The starting design is a 122-residue nanobody that settles into no reliable position on its target, a DUF2829 domain-containing protein. All structures and binding effects here are computed rather than measured, and may be mistaken.

Target sequence, possibly a single domain: MNIRDAVREAERVGAKGIEREPYGLFIKPTNTTDCCIICTPWKKVPRWEPNYDDLASDDWYVVPEKGSDKNV

Starting design: QVQLVESGGGLVQAGASLRLSCAASGSDLHDPYGSLGWYRQAPGKQRELVAAILLINDAINYADSVKGRFTISRDRAKNMVYLQMNSLKPEDTAVYYCNFLAIEGYRYYHSWGQGTQVTVSS

Backbone model:
């Protein structure tokens, strides 16, 4: 799905965020001054700077609360 | 930039073992927030993470489908990362890619190798 639909679906189902790459990192969208947050198993980086391809792509997925934590 | 070159793919029988190697080079390999790892993509499927190592402390993350069968390791001095694949199954058939993930400022990016084919026949 595109980034717009992914963000809206993630909010609707209470997901952790959205990703293009399964099992790597995910983006947590917010309406705060942190903006969209890059989330990895070891670091969170607020105010993600998307590139054109991030915005135009249709390979976005929702990251559910269960089964998305791969810290082992 | 980081350059990645994979090797060690091939055709093997189910239950066999295979060891993949990735030679990494570039200035960004000293980034403490960077990770090296392996992804795979089977035909008609999404690319998925297999295993990754965090460069600062060697913390490891495995996909559930490979835990107990695959082992990731690295040689810091040679900038090599390895994937030991044991008890291979036909569903492990994919192109395996070496990957570098960097977080720089407010961005992230992946660097990818060319891929190496692994085929597991029954």
């Amino acid at each position: 799905m595109n980034i717009r639909d992914a963000v809206r679906e993630a909010e609707r189902v209470g997901a952790k965020g959205i990703e293009r790459e399964p099992y790597g990192l995910f983006i947590k969208p917010t309406n705060t001054t942190d903006c969209c947050i890059i989330c990895t198993p070891w670091k969170k980086v607020p105010r993600w700077e998307p590139n054109y391809d991030d915005l135009a792509s249709d390979d976005w997925y929702v990251v559910p609360e269960k089964g998305s934590d791969k810290n082992v | 930039q980081v350059q990645l070159v994979e090797s060690g793919g091939g055709l093997v029988q189910a239950g066999a073992s295979l060891r993949l190697s990735c030679a990494a080079s570039g200035s960004d390999l000293h980034d403490p927030y960077g990770s090296l790892g392996w992804y795979r993509q089977a035909p008609g499927k999404q690319r998925e993470l297999v295993a990754a190592i965090l460069l600062i402390n060697d913390a490891i993350n495995y996909a559930d489908s490979v835990k107990g069968r695959f082992t990731i390791s690295r040689d810091r001095a040679k900038n090599m990362v390895y994937l030991q694949m044991n008890s291979l199954k036909p569903e492990d058939t994919a192109v395996y890619y070496c990957n570098f993930l960097a977080i720089e400022g407010y961005r992230y990016y992946h660097s990818w190798g060319q891929g190496t084919q692994v085929t597991v026949s029954s």

Residues are numbered sequentially along each chain, not by an antibody scheme. Each variant is built on and compared with the incumbent, the best design so far.

## Variant 1

With Tyr33Glu + Tyr108Arg, would you call the result a stronger or weaker binder?

Prediction: Weaker. Aromatic rings in CDR1 and CDR3 give way to charged side chains. Neither design has a dependable pose, so contacts cannot explain the decline, and the starting design remains the incumbent.

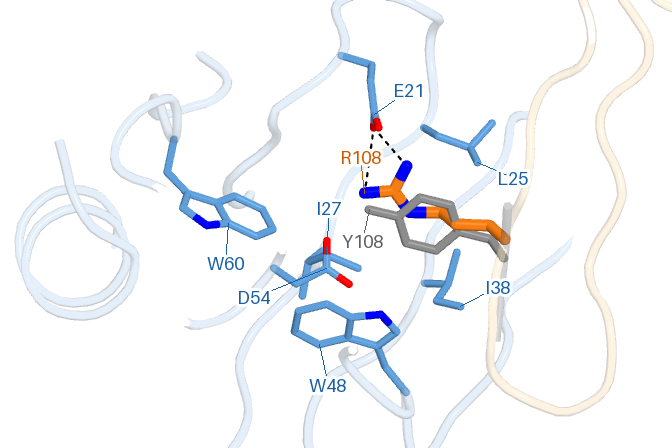
Tyr108Arg, with the old side chain gray, the new one orange, and target residues including Leu25, Ile38 and Trp48 blue. Each close-up shows one of several predicted models, with close polar atoms joined by dashes; some don't hold up in repeat predictions, and the text doesn't count them.

## Variant 2

Could Tyr33His + Ile56Ala + Ala59Gly weaken the interaction with the target?

Prediction: Unlikely; it should stay similar. His33 hydrogen-bonds to and rests against the target's Lys43, while the two shortened CDR2 residues make no lasting contact. The edits are set aside.

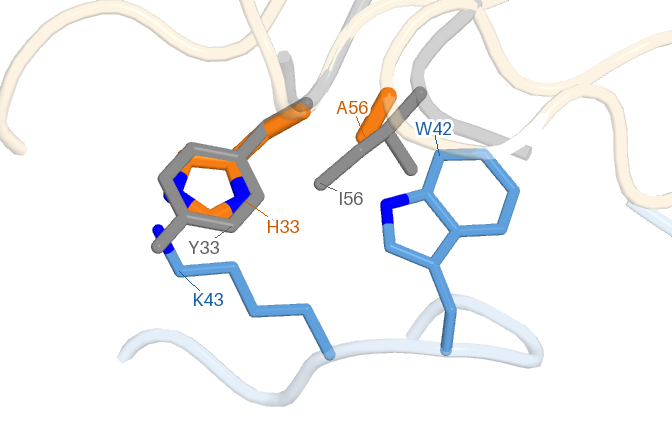
Tyr33His and Ile56Ala, with target Trp42 and Lys43.

## Variant 3

What's the binding verdict on Leu54Glu + Leu55Val?

Prediction: Indifferent, with no real change. CDR2 gains a charge and loses some hydrophobic bulk, but the pose remains uncertain. The incumbent stays.

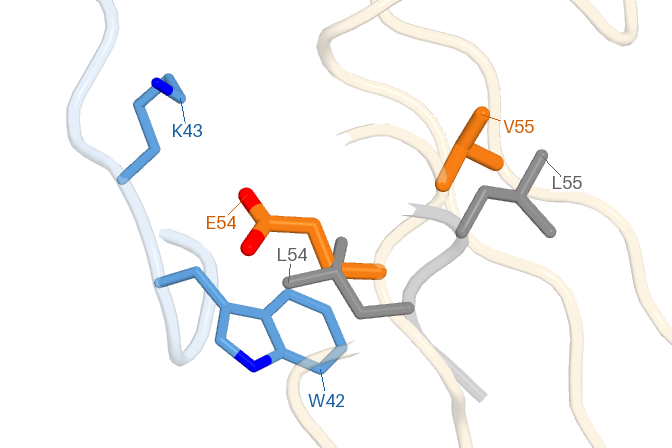
Leu54Glu and Leu55Val, with target Trp42 and Lys43.

## Variant 4

Is Asn61Trp + Tyr108Asp likely to be harmful to binding?

Prediction: Yes, likely harmful. CDR2 gains a large ring and CDR3 trades one for an acid. There is no trustworthy pose to explain the result, and both edits are dropped.

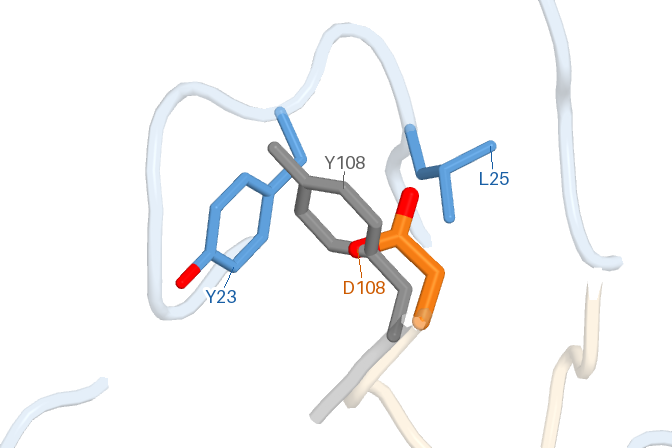
Tyr108Asp, with the old binder laid onto the new pose, near target Tyr23 and Leu25.

## Variant 5

Would Ile60Thr make a stronger or weaker binder?

Prediction: Neither; comparable to before. The smaller, more polar CDR2 residue has no consistent contact with the target, which may be why it matters little. It is not kept.

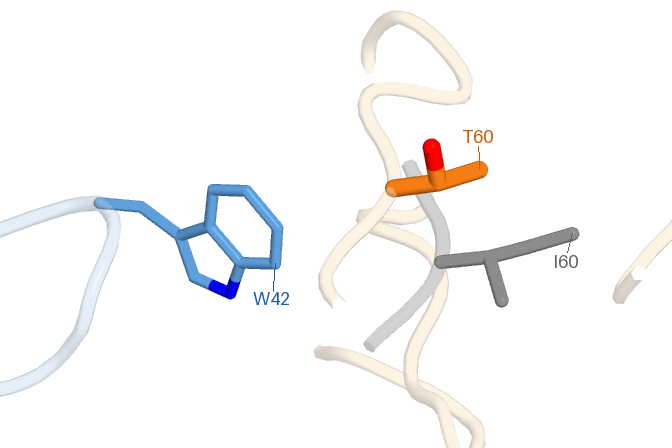
Ile60Thr, with target Trp42.

## Variant 6

Could Ser35Ile weaken the interaction?

Prediction: Unlikely; it should stay similar. Isoleucine adds hydrophobic surface to CDR1 but finds no steady partner on the target. Ser35 stays.

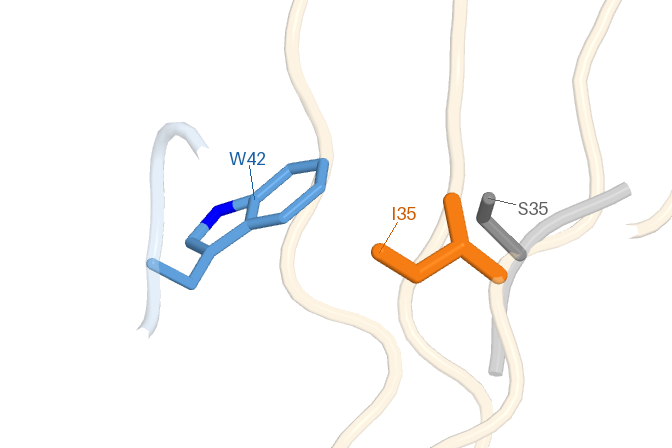
Ser35Ile, with target Trp42.

## Variant 7

What's the binding verdict on Tyr106Ser?

Prediction: Indifferent. In CDR3, Ser106 hydrogen-bonds to the backbone of target Pro46 and Arg47, lies against Trp48 and Glu49, and pairs backbone to backbone with Glu49. These contacts bring no clear gain, and the edit is set aside.

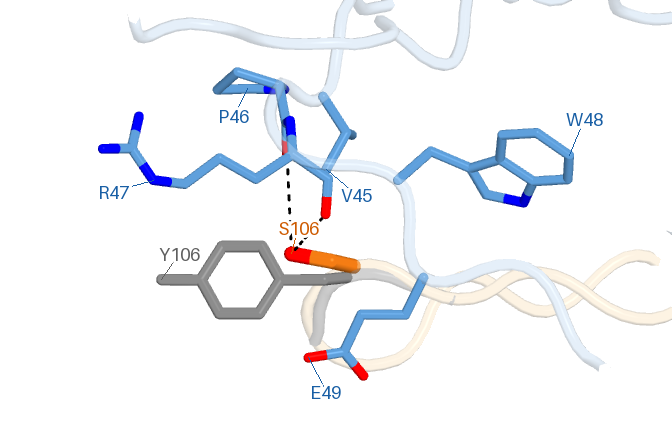
Tyr106Ser, with the target stretch from Val45 to Glu49.

## Variant 8

Is Ile103Asn likely to harm binding?

Prediction: Yes, likely harmful. A hydrophobic CDR3 side chain becomes a polar amide. Lost nonpolar packing is a possible cause, though neither pose is certain enough to show it. Ile103 stays.

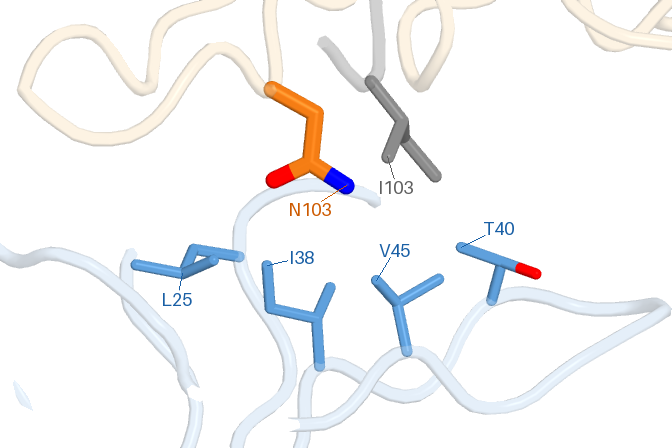
Ile103Asn, with target Leu25, Ile38, Thr40 and Val45.

## Variant 9

With Tyr33Asp + Ala59Asn, would you expect a stronger or weaker binder?

Prediction: Stronger. Where the incumbent has no settled pose, Asp33 now sits against target Lys43 and forms a salt bridge with it. Asn59 makes no steady contact. The charge pair is a plausible cause, although this variant cannot separate the two edits. It becomes the incumbent.

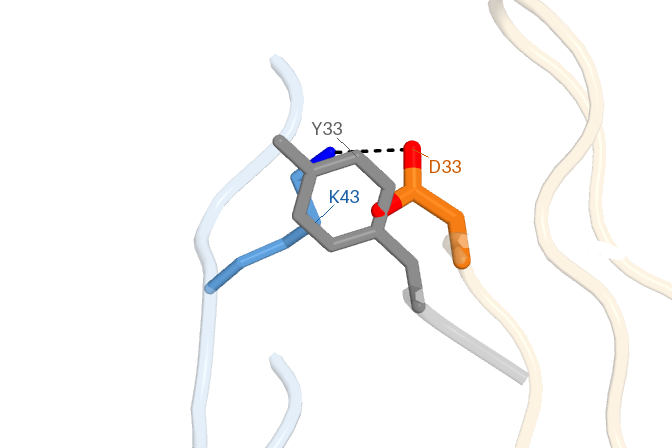
Tyr33Asp, with target Lys43.

## Variant 10

Could Ser35Tyr + Asn61Phe weaken the interaction?

Prediction: Unlikely; it should stay similar. Ser35 touches target Trp42, and the larger tyrosine reaches Tyr23 as well. Phe61 meets target Pro41, where Asn61 has no regular partner. However, the binder's Asp33 stops packing against Lys43, so gains and losses may cancel. Neither edit is kept.

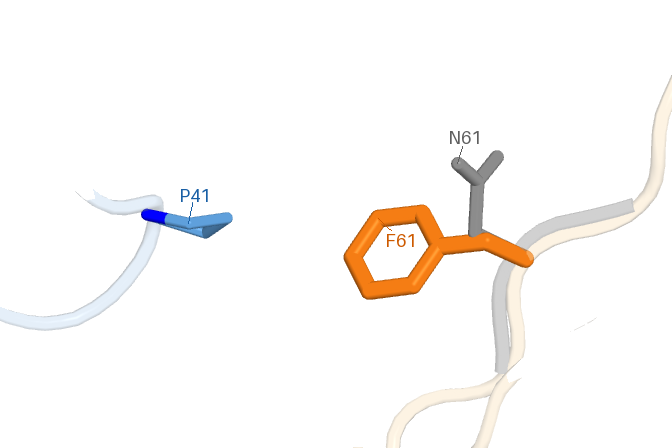
Asn61Phe, with the old binder laid onto the new pose, beside target Pro41.

## Variant 11

What's the binding verdict on Tyr108Leu?

Prediction: Unfavorable, with weaker binding. The incumbent's Tyr108 nestles against a hydrophobic patch formed by target Leu25, Ile38 and Trp48. With leucine, the pose becomes uncertain. Hydrophobicity alone seems insufficient, and the patch may need the reach and flat face of a ring. The loss of that ring could also have contributed in variants 1 and 4. Tyr108 stays.

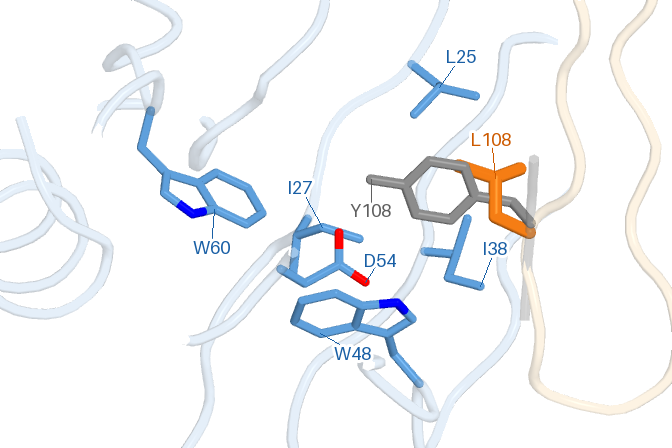
Tyr108Leu, with target residues including Leu25, Ile38 and Trp48.

## Variant 12

Is Ser35Arg likely to be harmful to binding?

Prediction: No, likely beneficial. Arginine keeps serine's contact with target Trp42 and adds a hydrogen bond to the backbone of Tyr23. Neither isoleucine nor tyrosine shows that bond in the earlier variants, which suggests that a long side chain with a donor at its tip matters more than bulk. This variant is the new incumbent.

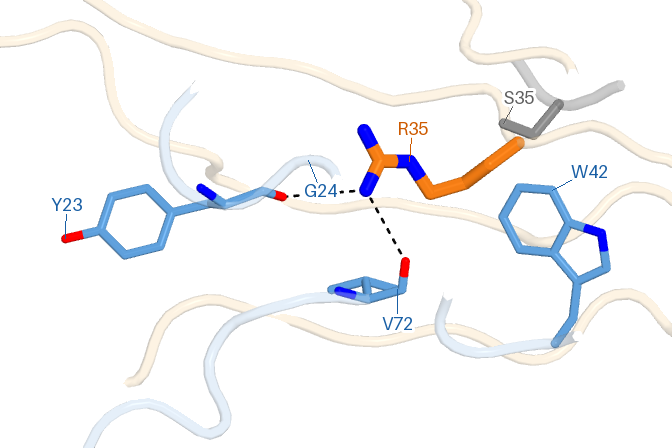
Ser35Arg, with target Tyr23, Gly24, Trp42 and Val72.

## Variant 13

Would Asp28Ala + Leu55Thr + Tyr106His give a stronger or weaker binder?

Prediction: Stronger. Positions 28 and 55 have no stable target contact before or after. His106 retains tyrosine's packing against target Arg47 and Glu49 and its backbone pairing with Glu49, and adds hydrogen bonds to the backbone of Pro46 and Arg47.

Elsewhere, binder Tyr39 and His110 gain contact with target Tyr23, and binder Leu54 with Val72. Binder Leu49 leaves Tyr23, and His110 leaves target Glu21. The new hydrogen bonds may help, but Ser106 makes them without benefit in the starting design, and no edit here is isolated. All three are carried forward.

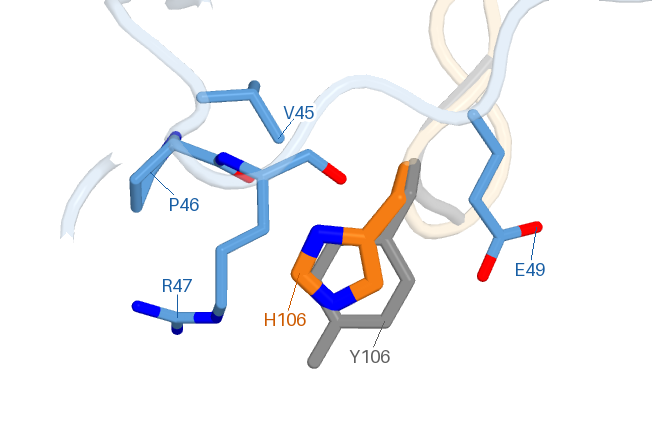
Tyr106His, with target Val45, Pro46, Arg47 and Glu49.

## Variant 14

Could Asp33Ser weaken the interaction?

Prediction: Yes, it likely weakens it greatly. Serine hydrogen-bonds to target Lys43, but aspartate's salt bridge and packing are gone. Binder Ile103 also loses target Thr40, and His110 loses Tyr23. The charge pair appears to steady the wider interface in a way a neutral hydrogen bond does not, consistent with His33 in variant 2. Asp33 stays.

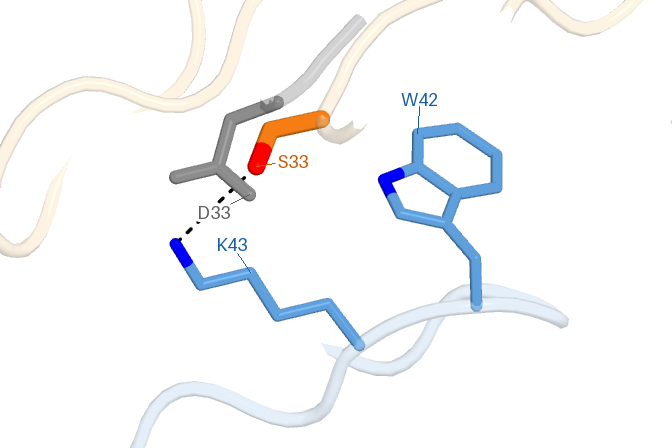
Asp33Ser, with target Trp42 and Lys43.

## Variant 15

What's the binding verdict on Asn59Arg + Asn61Tyr + Leu101Thr?

Prediction: Unfavorable, with much weaker binding. The pose shifts. Position 59 goes from grazing target Val72 to grazing Asp69 and Asn71, and position 61 moves from Val72 to Tyr23. In CDR3, Leu101 lies against target Leu25 and Trp42, whereas the shorter, polar threonine only brushes Leu25.

Binder Arg35 leaves Trp42 and Val72 for a salt bridge with target Glu21, and Tyr39 leaves Tyr23 to touch and hydrogen-bond to Glu21. These polar contacts seem a poor trade for the lost packing, though no single edit can be blamed. The incumbent stands.

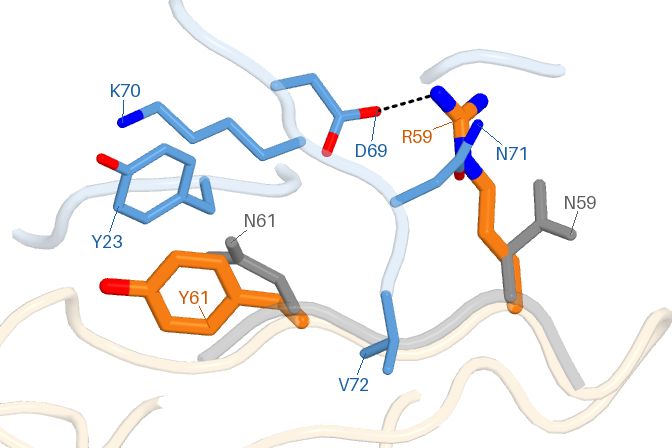
Asn61Tyr and Asn59Arg, with the old binder laid onto the new pose, near target Tyr23, Asp69, Asn71 and Val72.

## Variant 16

Is Gly34Lys + Gly105Asn + Tyr108Gly likely to harm binding?

Prediction: Yes, likely harmful. Position 34 only skims target Trp42 either way, and position 105 trades a faint contact with Val45 for one with Glu49. Gly108, lacking a side chain, loses Trp48 and scarcely reaches Leu25 and Ile38.

Binder Arg107 exchanges its salt bridge with Glu49 for a hydrogen bond to that residue's backbone, while Leu101 and Ile103 pick up target Thr40 and Val45, respectively. Losing the ring is a likely contributor, given variant 11, but replacing two flexible glycines could matter too. The edits are dropped.

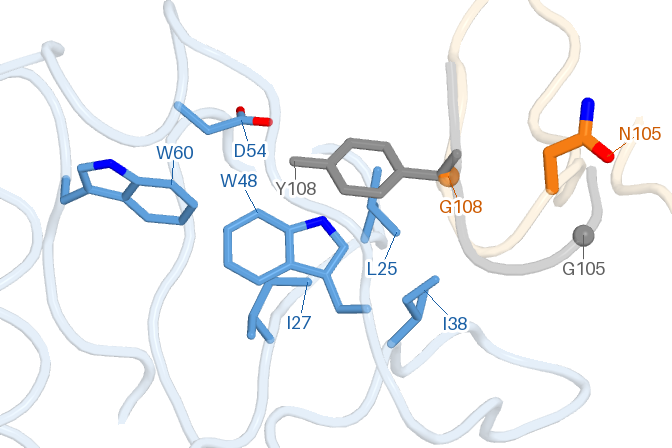
Tyr108Gly and Gly105Asn, with target residues including Leu25, Ile38 and Trp48.

## What the target wants

The best design is variant 13, carrying Asp28Ala + Tyr33Asp + Ser35Arg + Leu55Thr + Ala59Asn + Tyr106His. It is predicted to bind far better than the start, with moderate confidence in its interface.

Final design: QVQLVESGGGLVQAGASLRLSCAASGSALHDPDGRLGWYRQAPGKQRELVAAILTINDNINYADSVKGRFTISRDRAKNMVYLQMNSLKPEDTAVYYCNFLAIEGHRYYHSWGQGTQVTVSS

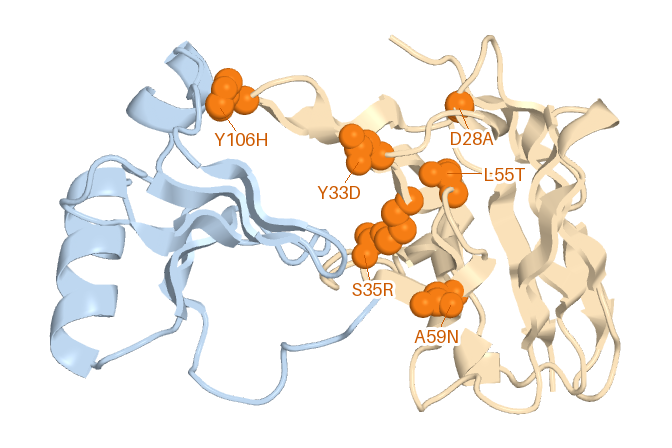
The final complex, with the target pale blue, the binder pale orange, and side chains that differ from the start as orange spheres.

In CDR1, the predictions favor aspartate at 33 to pair with target Lys43, and arginine at 35 to reach the Tyr23 backbone while lying against Trp42 and Val72.

In CDR3, they favor tyrosine's ring at 108 on the target's Leu25, Ile38 and Trp48 patch. They also support hydrophobic side chains at 103, against Thr40 and Lys43, and, less certainly, at 101, against Leu25 and Trp42. Binder His106 hydrogen-bonds along the target's backbone and Arg107 pairs with Glu49, though neither contribution is tested alone.

Around this core, binder Tyr39, Arg47, His110 and Trp112 gather on target Tyr23, binder Leu54 touches Trp42 and Val72, and Asn61 touches Val72.

The predictions argue against neutralizing position 33, removing the ring at 108, making 103 polar, or giving up the packing on target Trp42 and Tyr23 for polar contacts with Glu21.